Biochemist: The target is a calcineurin-like phosphoesterase domain-containing protein from Gammaproteobacteria.

Target sequence: MNSQSRHEGSLVITGIETTPFHELPYRTSGARQPQRCRLSFHRAFANGIPPGIRSLVFVSDLQGREIGGANRLLGEVVADELNTLVETGQTPRPDAIFVCGDRYDYPDCHKRGGSGPVDAVFEAFTKAALRVVGVLGNHDELTDPQRLSNAVDLLDGDVVEDVYGLTVGGVSGIVGDPHRSQRRSAESFLQVTESVTDKKPDILLLHQGPTDPSRPDRRGDHDLELSLRSGFEGLTVFGHTRWEEPWLIPMGEGQVLNVDGRVVVVVPNQDTGEQEQDERSSKA

Starting minibinder sequence: MSRRDDYKVLAYQDDEGDWYLFQTRDKDEIRAMIRRLRGYNVFYFQSPTPIVSPPIQRLNEEALREARAAAKEDLEEARRRQGRRRR

The two are predicted to dock like this:
Amino acid sequence: MNSQSRHEGSLVITGIETTPFHELPYRTSGARQPQRCRLSFHRAFANGIPPGIRSLVFVSDLQGREIGGANRLLGEVVADELNTLVETGQTPRPDAIFVCGDRYDYPDCHKRGGSGPVDAVFEAFTKAALRVVGVLGNHDELTDPQRLSNAVDLLDGDVVEDVYGLTVGGVSGIVGDPHRSQRRSAESFLQVTESVTDKKPDILLLHQGPTDPSRPDRRGDHDLELSLRSGFEGLTVFGHTRWEEPWLIPMGEGQVLNVDGRVVVVVPNQDTGEQEQDERSSKA
Amino acid sequence: MSRRDDYKVLAYQDDEGDWYLFQTRDKDEIRAMIRRLRGYNVFYFQSPTPIVSPPIQRLNEEALREARAAAKEDLEEARRRQGRRRR
């Protein structure tokens, strides 16, 4: 039994700056032809981050390619960009990067929906942060998962404990035909997700997320929405579908955060040594 | 401070178009009901007090309107609570 005064404050995101502090141009597949886009980086603030964590980074659906150069996958470029932002003092070093899936695009960005190997993205992320925890999306492939760094935890119906005092759970893939890669029946997806939420992780990583009870235009898994609202108090982070604002919503006693196609850098609220005095965070 | 002990309320429409309300404070019971109602037209909310006496009750039009109003207020209150956490 680990009773080392577990992190007692719930991790709660209290705000997200929707004006980005940084943008990164990239190429991506369009409906009929390649297009250029800008990937936005946003700062967010949270209570209940364990002491010693400088920042936590959440990404999903980084589907694109470098403009020029070696035509690397967008995630590899994001890793370099994070290092540059740290070196220039614009953001704290990520202690962990959390990845919610779908990091591939074709080398020529000739059509949407490409699937392919994303090993290089995980490798690059380990050079930007000490820990990388992720789930796979329905377009992610791994050529050689045995060669991934031991700093990478890939989750699919399990949890990893002690990510700097946080417990992180995850479920890869989407609801769909289970004979296809990274897919489960609706029943199986819900059952696996509930087995993870029963372990009460601080963070639940998903690729496919829930519906939004207040926005019927937001597609997702409705049974998952009901399950999270009725029984999960942690932070759920997901991609697969891109939400316009608001990206963060309450979900029962917990929160959900959509990070499709963006980088969210979460820092502790400016709550220096008094954070230990603010027991309200642990009771919220 | 926490709403963990609130009633978990699930309203659903059966194949005949009639609405029913199920409520419980038991996490396992609500999960079982969610699984049973997969594919149904449903909505969910939490309430500190019971909405009906028995765990399952058919809703007439007035009761359905009241349940929908409660669900709307539950979502608005959740947004207000989240806003208070920020400042």
């Amino acid at each position: 039994m680990n009773s080392q005064s577990r992190h007692e404050g719930s991790l709660v995101i209290t705000g997200i700056e929707t004006t980005p502090f940084h943008e990164l141009p990239y190429r991506t597949s369009g409906a009929r032809q390649p297009q250029r886009c800008r990937l936005s980086f946003h700062r967010a603030f949270a209570n209940g981050i364990p002491p010693g964590i400088r920042s936590l980074v959440f990404v999903s659906d980084l589907q694109g390619r470098e403009i020029g150069g070696a035509n690397r996958l967008l995630g590899e470029v994001v890793a370099d960009e994070l290092n540059t932002l740290v070196e220039t003092g614009q953001t704290p070093r990520p202690d962990a990067i959390f990845v919610c899936g779908d990091r591939y695009d074709y080398p020529d960005c000739h059509k949407r929906g490409g699937s392919g190997p994303v090993d290089a993205v995980f490798e690059a992320f380990t050079k930007a942060a000490l820990r990388v925890v992720g789930v796979l999306g329905n377009h992610d492939e791994l050529t050689d998962p045995q060669r991934l760094s031991n700093a990478v935890d890939l989750l699919d119906g399990d949890v990893v404990e002690d990510v700097y005092g946080l417990t992180v759970g995850g479920v890869s893939g989407i609801v769909g035909d289970p004979h296809r890669s990274q897919r489960r029946s609706a029943e199986s997806f819900l059952q696996v997700t509930e087995s993870v939420t029963d372990k009460k992780p601080d963070i639940l990583l998903l690729h496919q997320g829930p519906t939004d009870p207040s926005r019927p235009d937001r597609r997702g898994d409705h049974d998952l929405e009901l399950s999270l609202r009725s029984g999960f108090e942690g932070l759920t982070v997901f991609g697969h579908t891109r939400w316009e604002e608001p990206w963060l919503i309450p979900m029962g006693e917990g929160q959900v955060l959509n990070v499709d196609g963006r980088v969210v850098v979460v820092v502790p609220n400016q709550d220096t040594g008094e954070q230990e005095q603010d027991e309200r965070s642990s009771k919220a | 401070m926490s709403r963990r002990d609130d009633y978990k309320v699930l309203a659903y429409q059966d194949d005949e178009g009639d609405w029913y309300l199920f409520q419980t404070r038991d996490k396992d019971e609500i999960r079982a009901m969610i699984r049973r109602l997969r594919g149904y037209n449903v909505f969910y909310f939490q309430s500190p007090t019971p909405i009906v006496s028995p765990p399952i009750q058919r809703l007439n039009e007035e009761a359905l309107r009241e349940a929908r109003a409660a669900a709307k207020e539950d979502l608005e209150e959740a947004r207000r609570r989240q806003g208070r956490r920020r400042r």

Structural biologist: All structures and binding outcomes here are computational estimates, and none has been measured.

Biochemist: The first trial swaps K27I, Y44F and Q82F into the binder. Lys27 forms a salt bridge with target Asp198, Tyr44 lies against target Leu226, Arg229 and Ser230, and Gln82 hydrogen-bonds to target Gln255. Can this variant out-bind the start?

Structural biologist: No, it is predicted to tie, so the start remains the incumbent. Phe44 keeps those contacts, including a backbone hydrogen bond to Arg229, suggesting the hydroxyl is dispensable. Ile27 and Phe82 trade polar contacts for packing, on target Gly231 and Leu248 through Pro250 respectively.

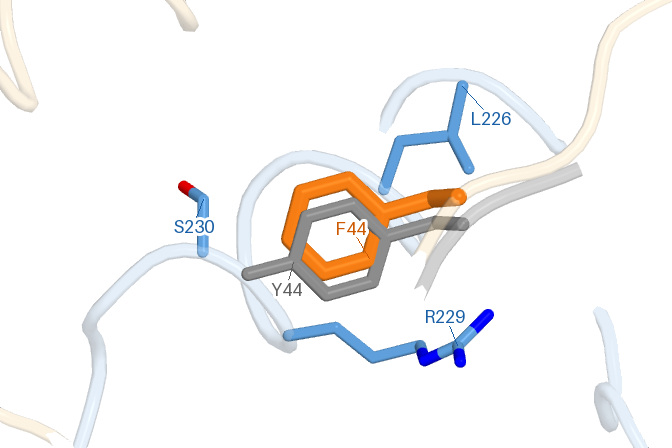
Y44F beside target Leu226, Arg229 and Ser230, with the old side chain gray, the new one orange and target residues blue. Only one of the repeated predictions is pictured each time, with dashes for its possible hydrogen bonds; the text follows the consensus of the predictions, so the two can differ.

Biochemist: In the binder's first helix, Arg31 pairs with target Glu194 and Asp198, Ile34 touches target Leu226, and Arg35 pairs with Glu194. How does binding shift, if at all, with R31Y, I34A and R35W?

Structural biologist: Predicted binding shifts sharply downward, with no reliable placement of the binder. Losing charge pairs and hydrophobic bulk together may be responsible.

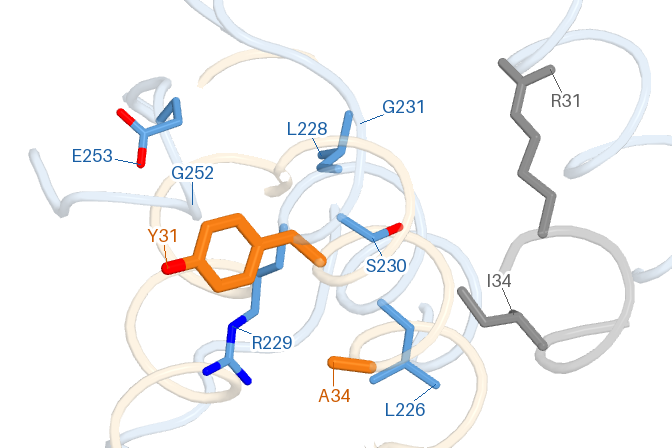
R31Y and I34A, overlaid on the incumbent's pose, with target Leu226, Arg229 and Ser230.

Biochemist: How would L10M, R31N and Y44Q change the interaction? Binder Leu10 grazes target Leu226, Arg31 holds its two acidic partners, and Tyr44 covers target Leu226, Arg229 and Ser230.

Structural biologist: They would be expected to weaken it greatly. No dependable pose emerges, perhaps because the amides replace neither arginine's charge nor the ring's packing surface.

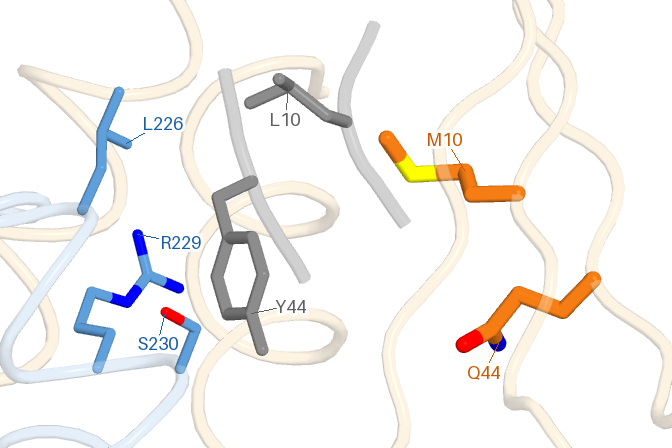
Y44Q and L10M, overlaid on the incumbent's pose, near target Leu226, Arg229 and Ser230.

Biochemist: Binder Met1 has no steady partner, while on the second helix Asp74 pairs with target Arg229 and Leu75 rests on target Pro213 and Ser214. Is binding enhanced by M1Q, D74V and L75F?

Structural biologist: No, modelled binding is greatly diminished, and the docking is uncertain. Valine cannot make the salt bridge and phenylalanine may crowd the target loop, but their effects aren't separable.

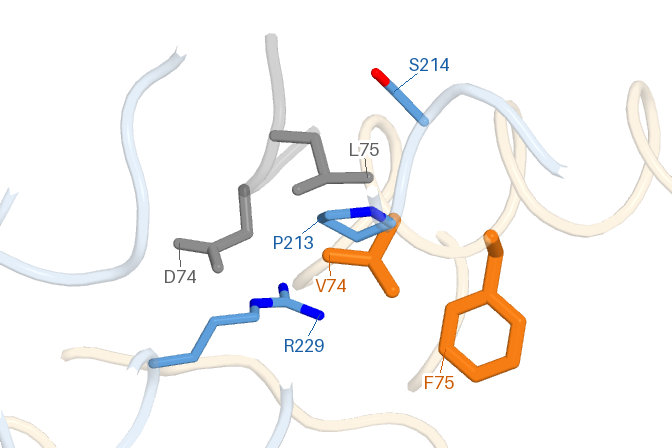
L75F and D74V, overlaid on the incumbent's pose, near target Pro213, Ser214 and Arg229.

Biochemist: Binder Arg3 touches target Glu253, and Ile30 touches target Ser230. Can R3E with I30M out-bind the incumbent?

Structural biologist: No, the prediction is a tie. Glu3 has no lasting contact, Met30 only brushes Ser230, and binder Arg4 and Lys27 lose their salt bridges. A new hydrogen bond from binder Lys8 to Ser230's backbone may compensate.

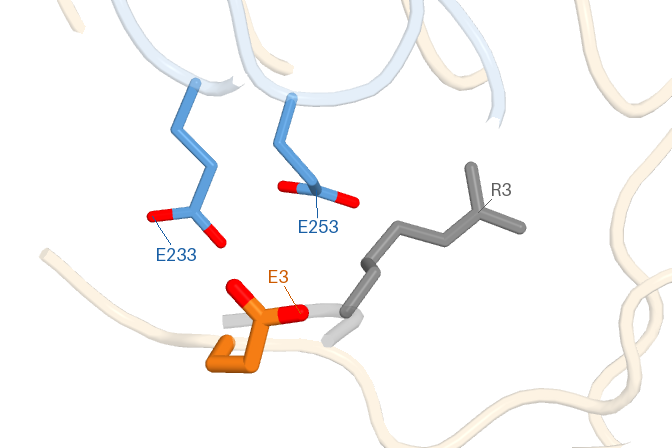
R3E with target Glu233 and Glu253.

Biochemist: How does binding shift with R31K alone, replacing the arginine that bridges target Glu194 and Asp198?

Structural biologist: It shifts downward in the prediction. Lysine keeps the charge but has less reach, which might matter in this background, though there is no trustworthy pose to check.

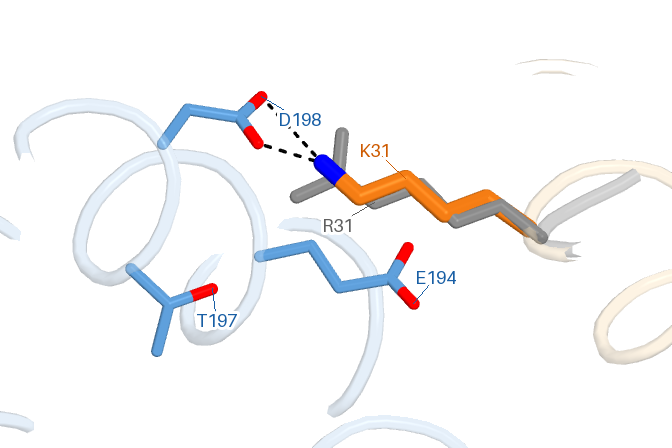
R31K with target Glu194, Thr197 and Asp198.

Biochemist: Arg79, on the binder's second helix, hydrogen-bonds to target Ser214. How would R79E change the interaction?

Structural biologist: It is predicted to strengthen it, making this the incumbent. Glu79 settles against target Pro250, although binder Lys27 loses its salt bridge. With target Arg215 nearby, a negative side chain plausibly fits better than a positive one.

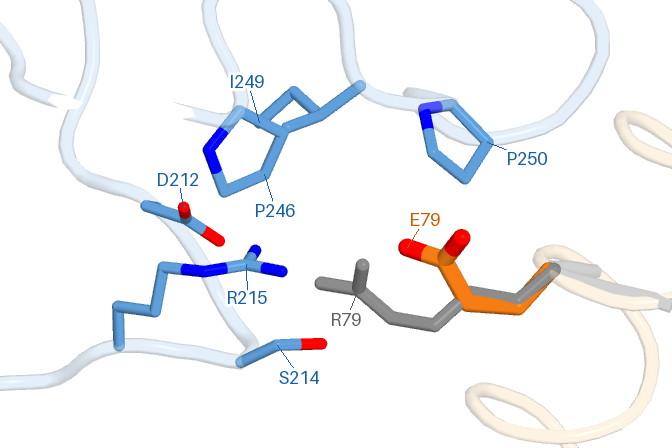
R79E with target Ser214, Arg215 and Pro250.

Biochemist: Binder Arg31 now leans on target Glu194 and pairs with Asp198, while binder loop residues Tyr40 and Ile51 lack steady contacts. Is binding enhanced by R31K, Y40K and I51L?

Structural biologist: Yes, computed binding is enhanced, and all three carry forward. Lys31 keeps the Asp198 bridge, while Lys40 and Leu51 remain unengaged. Binder Val42 gains a backbone hydrogen bond to target His222, and Lys8 bonds to target Ser230's backbone. These may outweigh binder Arg38 losing its bridge to target Asp223 and Lys27 nearing target Lys200. Since R31K alone fares worse, context seems to matter.

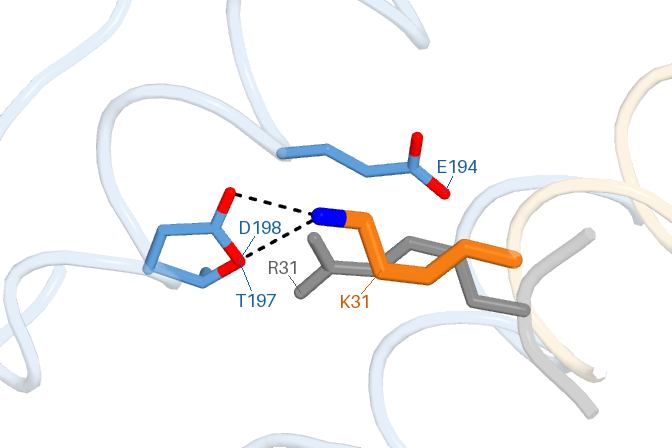
R31K beside target Glu194, Thr197 and Asp198.

Biochemist: Binder Arg3 skims target Glu253, Ala78 and Glu79 sit on target Pro250, and Glu79 now pairs with target Arg215. Can R3K, A78V and E79Q out-bind the incumbent?

Structural biologist: No, the variant is predicted to fall short. Lys3 and Val78 keep similar contacts, but Gln79 loses the salt bridge and hardly reaches Pro250, and binder Gln82 stops packing against target Leu248. The missing negative charge is a plausible cause.

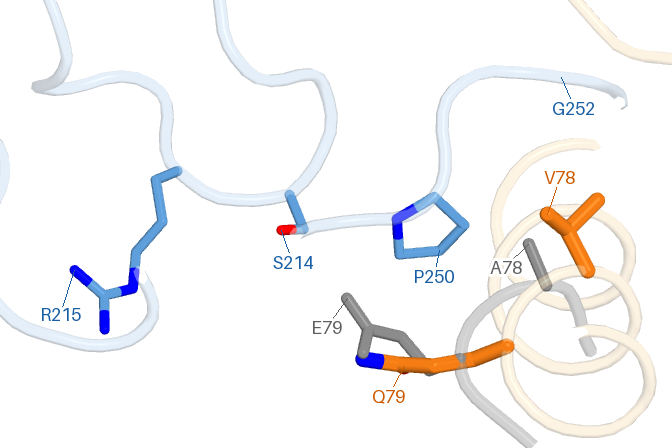
E79Q and A78V with target Arg215 and Pro250.

Biochemist: How does binding shift with R3W, R4A and R85Q? Binder Arg3 grazes target Glu253, Arg4 pairs with target Glu233, and Arg85 lies on target Val12.

Structural biologist: Modelled binding shifts downward. Trp3 covers target Gly252 and Glu253 and Gln85 keeps Val12, but Ala4 gives up Glu233, and binder Glu79 loses its bridge too. Those charge pairs may be worth more than the added packing.

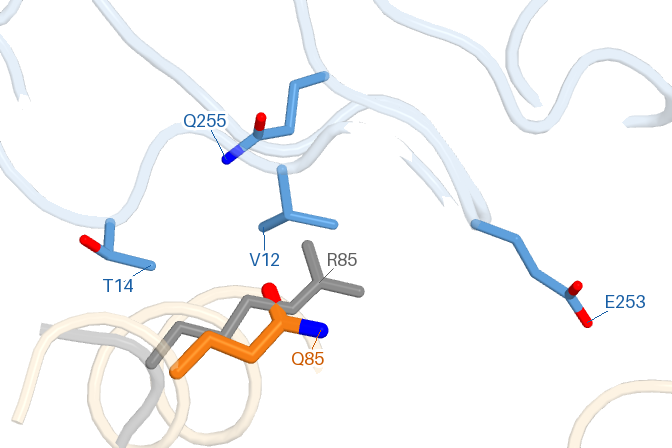
R85Q with target Val12 and Thr14.

Biochemist: Binder Arg4 pairs with target Glu233, and Arg86 touches target Thr14. How would R4N and R86Y change the interaction?

Structural biologist: They likely wouldn't, by the prediction. Asn4 only brushes target Glu233 and Glu253, while Tyr86 spans target Thr14 and Gly15. Either that packing compensates or the bridge matters little.

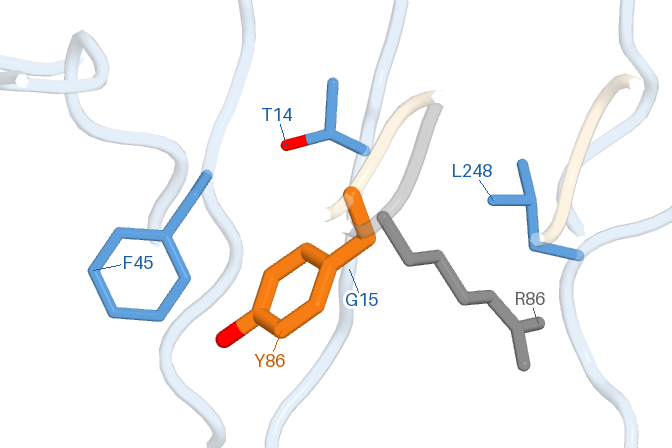
R86Y with target Thr14 and Gly15.

Biochemist: Is binding enhanced by R3L alone, where the binder's arginine just reaches target Glu253?

Structural biologist: No, predicted binding is diminished. Leu3 rests against Glu253, but binder Arg81 loses its salt bridge to that residue. A hydrophobic neighbor may disturb the pairing.

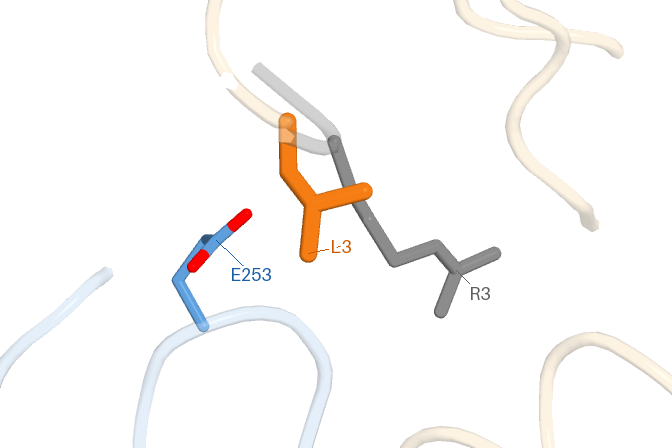
R3L with target Glu253.

Biochemist: Binder Arg38 pairs with target Glu187 and touches Asp223. Glu79 engages target Arg215 and Pro250, and Gln82 lies along target Leu248 through Pro250, bonding to Leu248's backbone. Can R38N, E79N and Q82L out-bind the incumbent?

Structural biologist: No, the variant falls far short in the prediction. Asn38 hydrogen-bonds to Asp223 and much of the packing survives, but both salt bridges and the Leu248 contacts vanish. Those polar losses probably contribute, in unknown proportions.

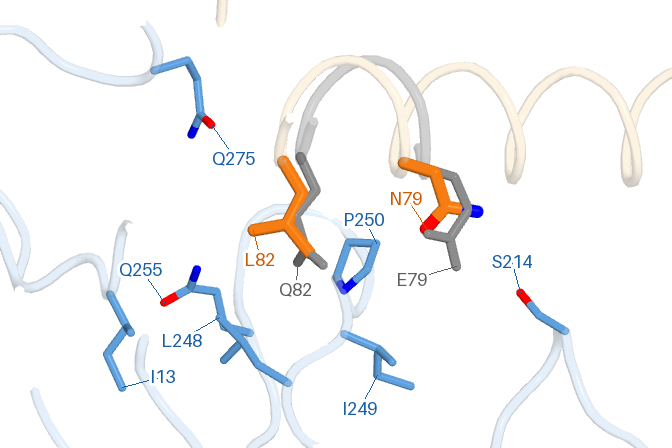
Q82L and E79N with target Leu248, Ile249 and Pro250.

Biochemist: Binder Arg4 pairs with target Glu233, and Leu75 rests on target Pro213. How does binding shift with R4M and L75K?

Structural biologist: Computed binding shifts steeply downward, leaving no convincing pose. Since a variant lacking Arg4 can tie, I suspect the charged lysine against proline's nonpolar ring, but that swap isn't isolated.

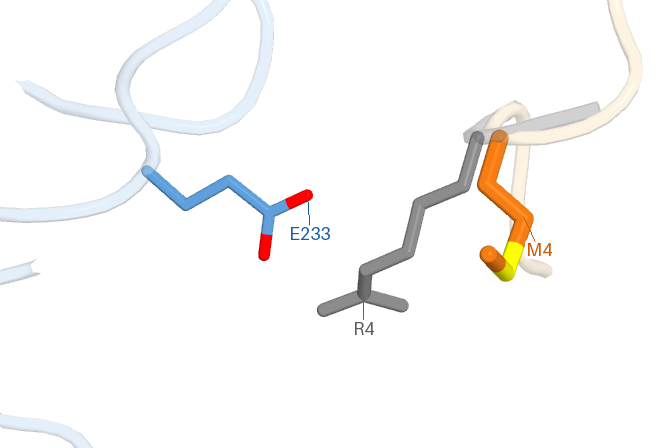
R4M, overlaid on the incumbent's pose, near target Glu233.

Biochemist: How would R38S and R85M change the interaction? Binder Arg38 contacts target Glu187 and Asp223, and Arg85 lies on target Val12.

Structural biologist: They would be expected to strengthen it, and both are kept. Ser38 gives up Glu187 but hydrogen-bonds to Asp223, while Met85 stays on Val12. A small hydrogen-bond donor may suit the acid, and an uncharged chain the valine, though neither earns the credit alone.

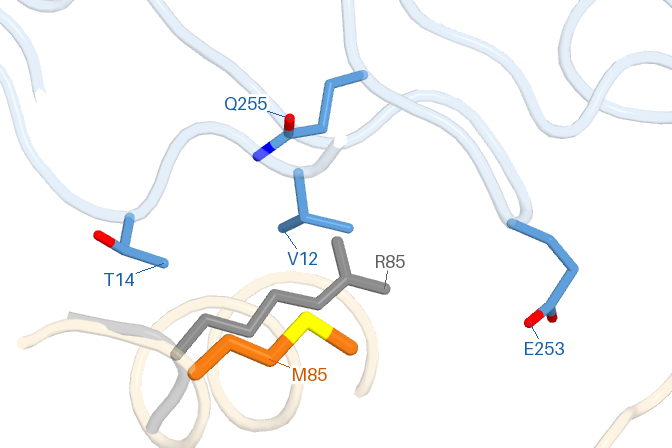
R85M with target Val12 and Thr14.

Biochemist: Which design is best overall?

Structural biologist: The one carrying R31K, R38S, Y40K, I51L, R79E and R85M. It is predicted to bind far better than the start, with a confidently modelled interface.

Final sequence: MSRRDDYKVLAYQDDEGDWYLFQTRDKDEIKAMIRRLSGKNVFYFQSPTPLVSPPIQRLNEEALREARAAAKEDLEEAERRQGRMRR

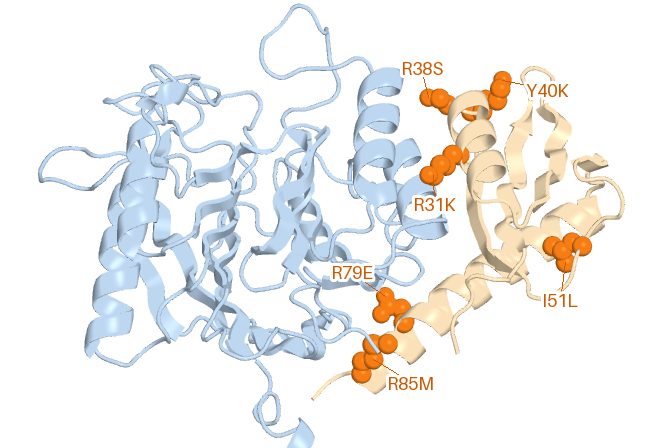
The final complex, with the target pale blue, the binder pale orange and side chains that differ from the start as orange spheres.

Biochemist: What does this target want from a binder?

Structural biologist: Along the target's helices, the predictions favor a positive residue at binder position 31 facing Asp198, hydrophobic Ile34 on Leu226, and an aromatic ring at 44 against Arg229 and Ser230. Binder Asp74 pairs with Arg229, Ser38 bonds to Asp223, and positions 42 and 44 supply backbone hydrogen bonds.

Against the target's loops and strands, they favor binder Leu75 on Pro213, glutamate at 79 near Pro250 and Arg215, hydrogen-bonding Gln82 by Leu248 and Gln255, and perhaps methionine at 85 on Val12. Only Glu79 shows its benefit as a lone swap.

They disfavor leucine at binder position 3, and combinations that remove the charge at 31, 74 or 79, or put a charged or bulkier side chain at 75.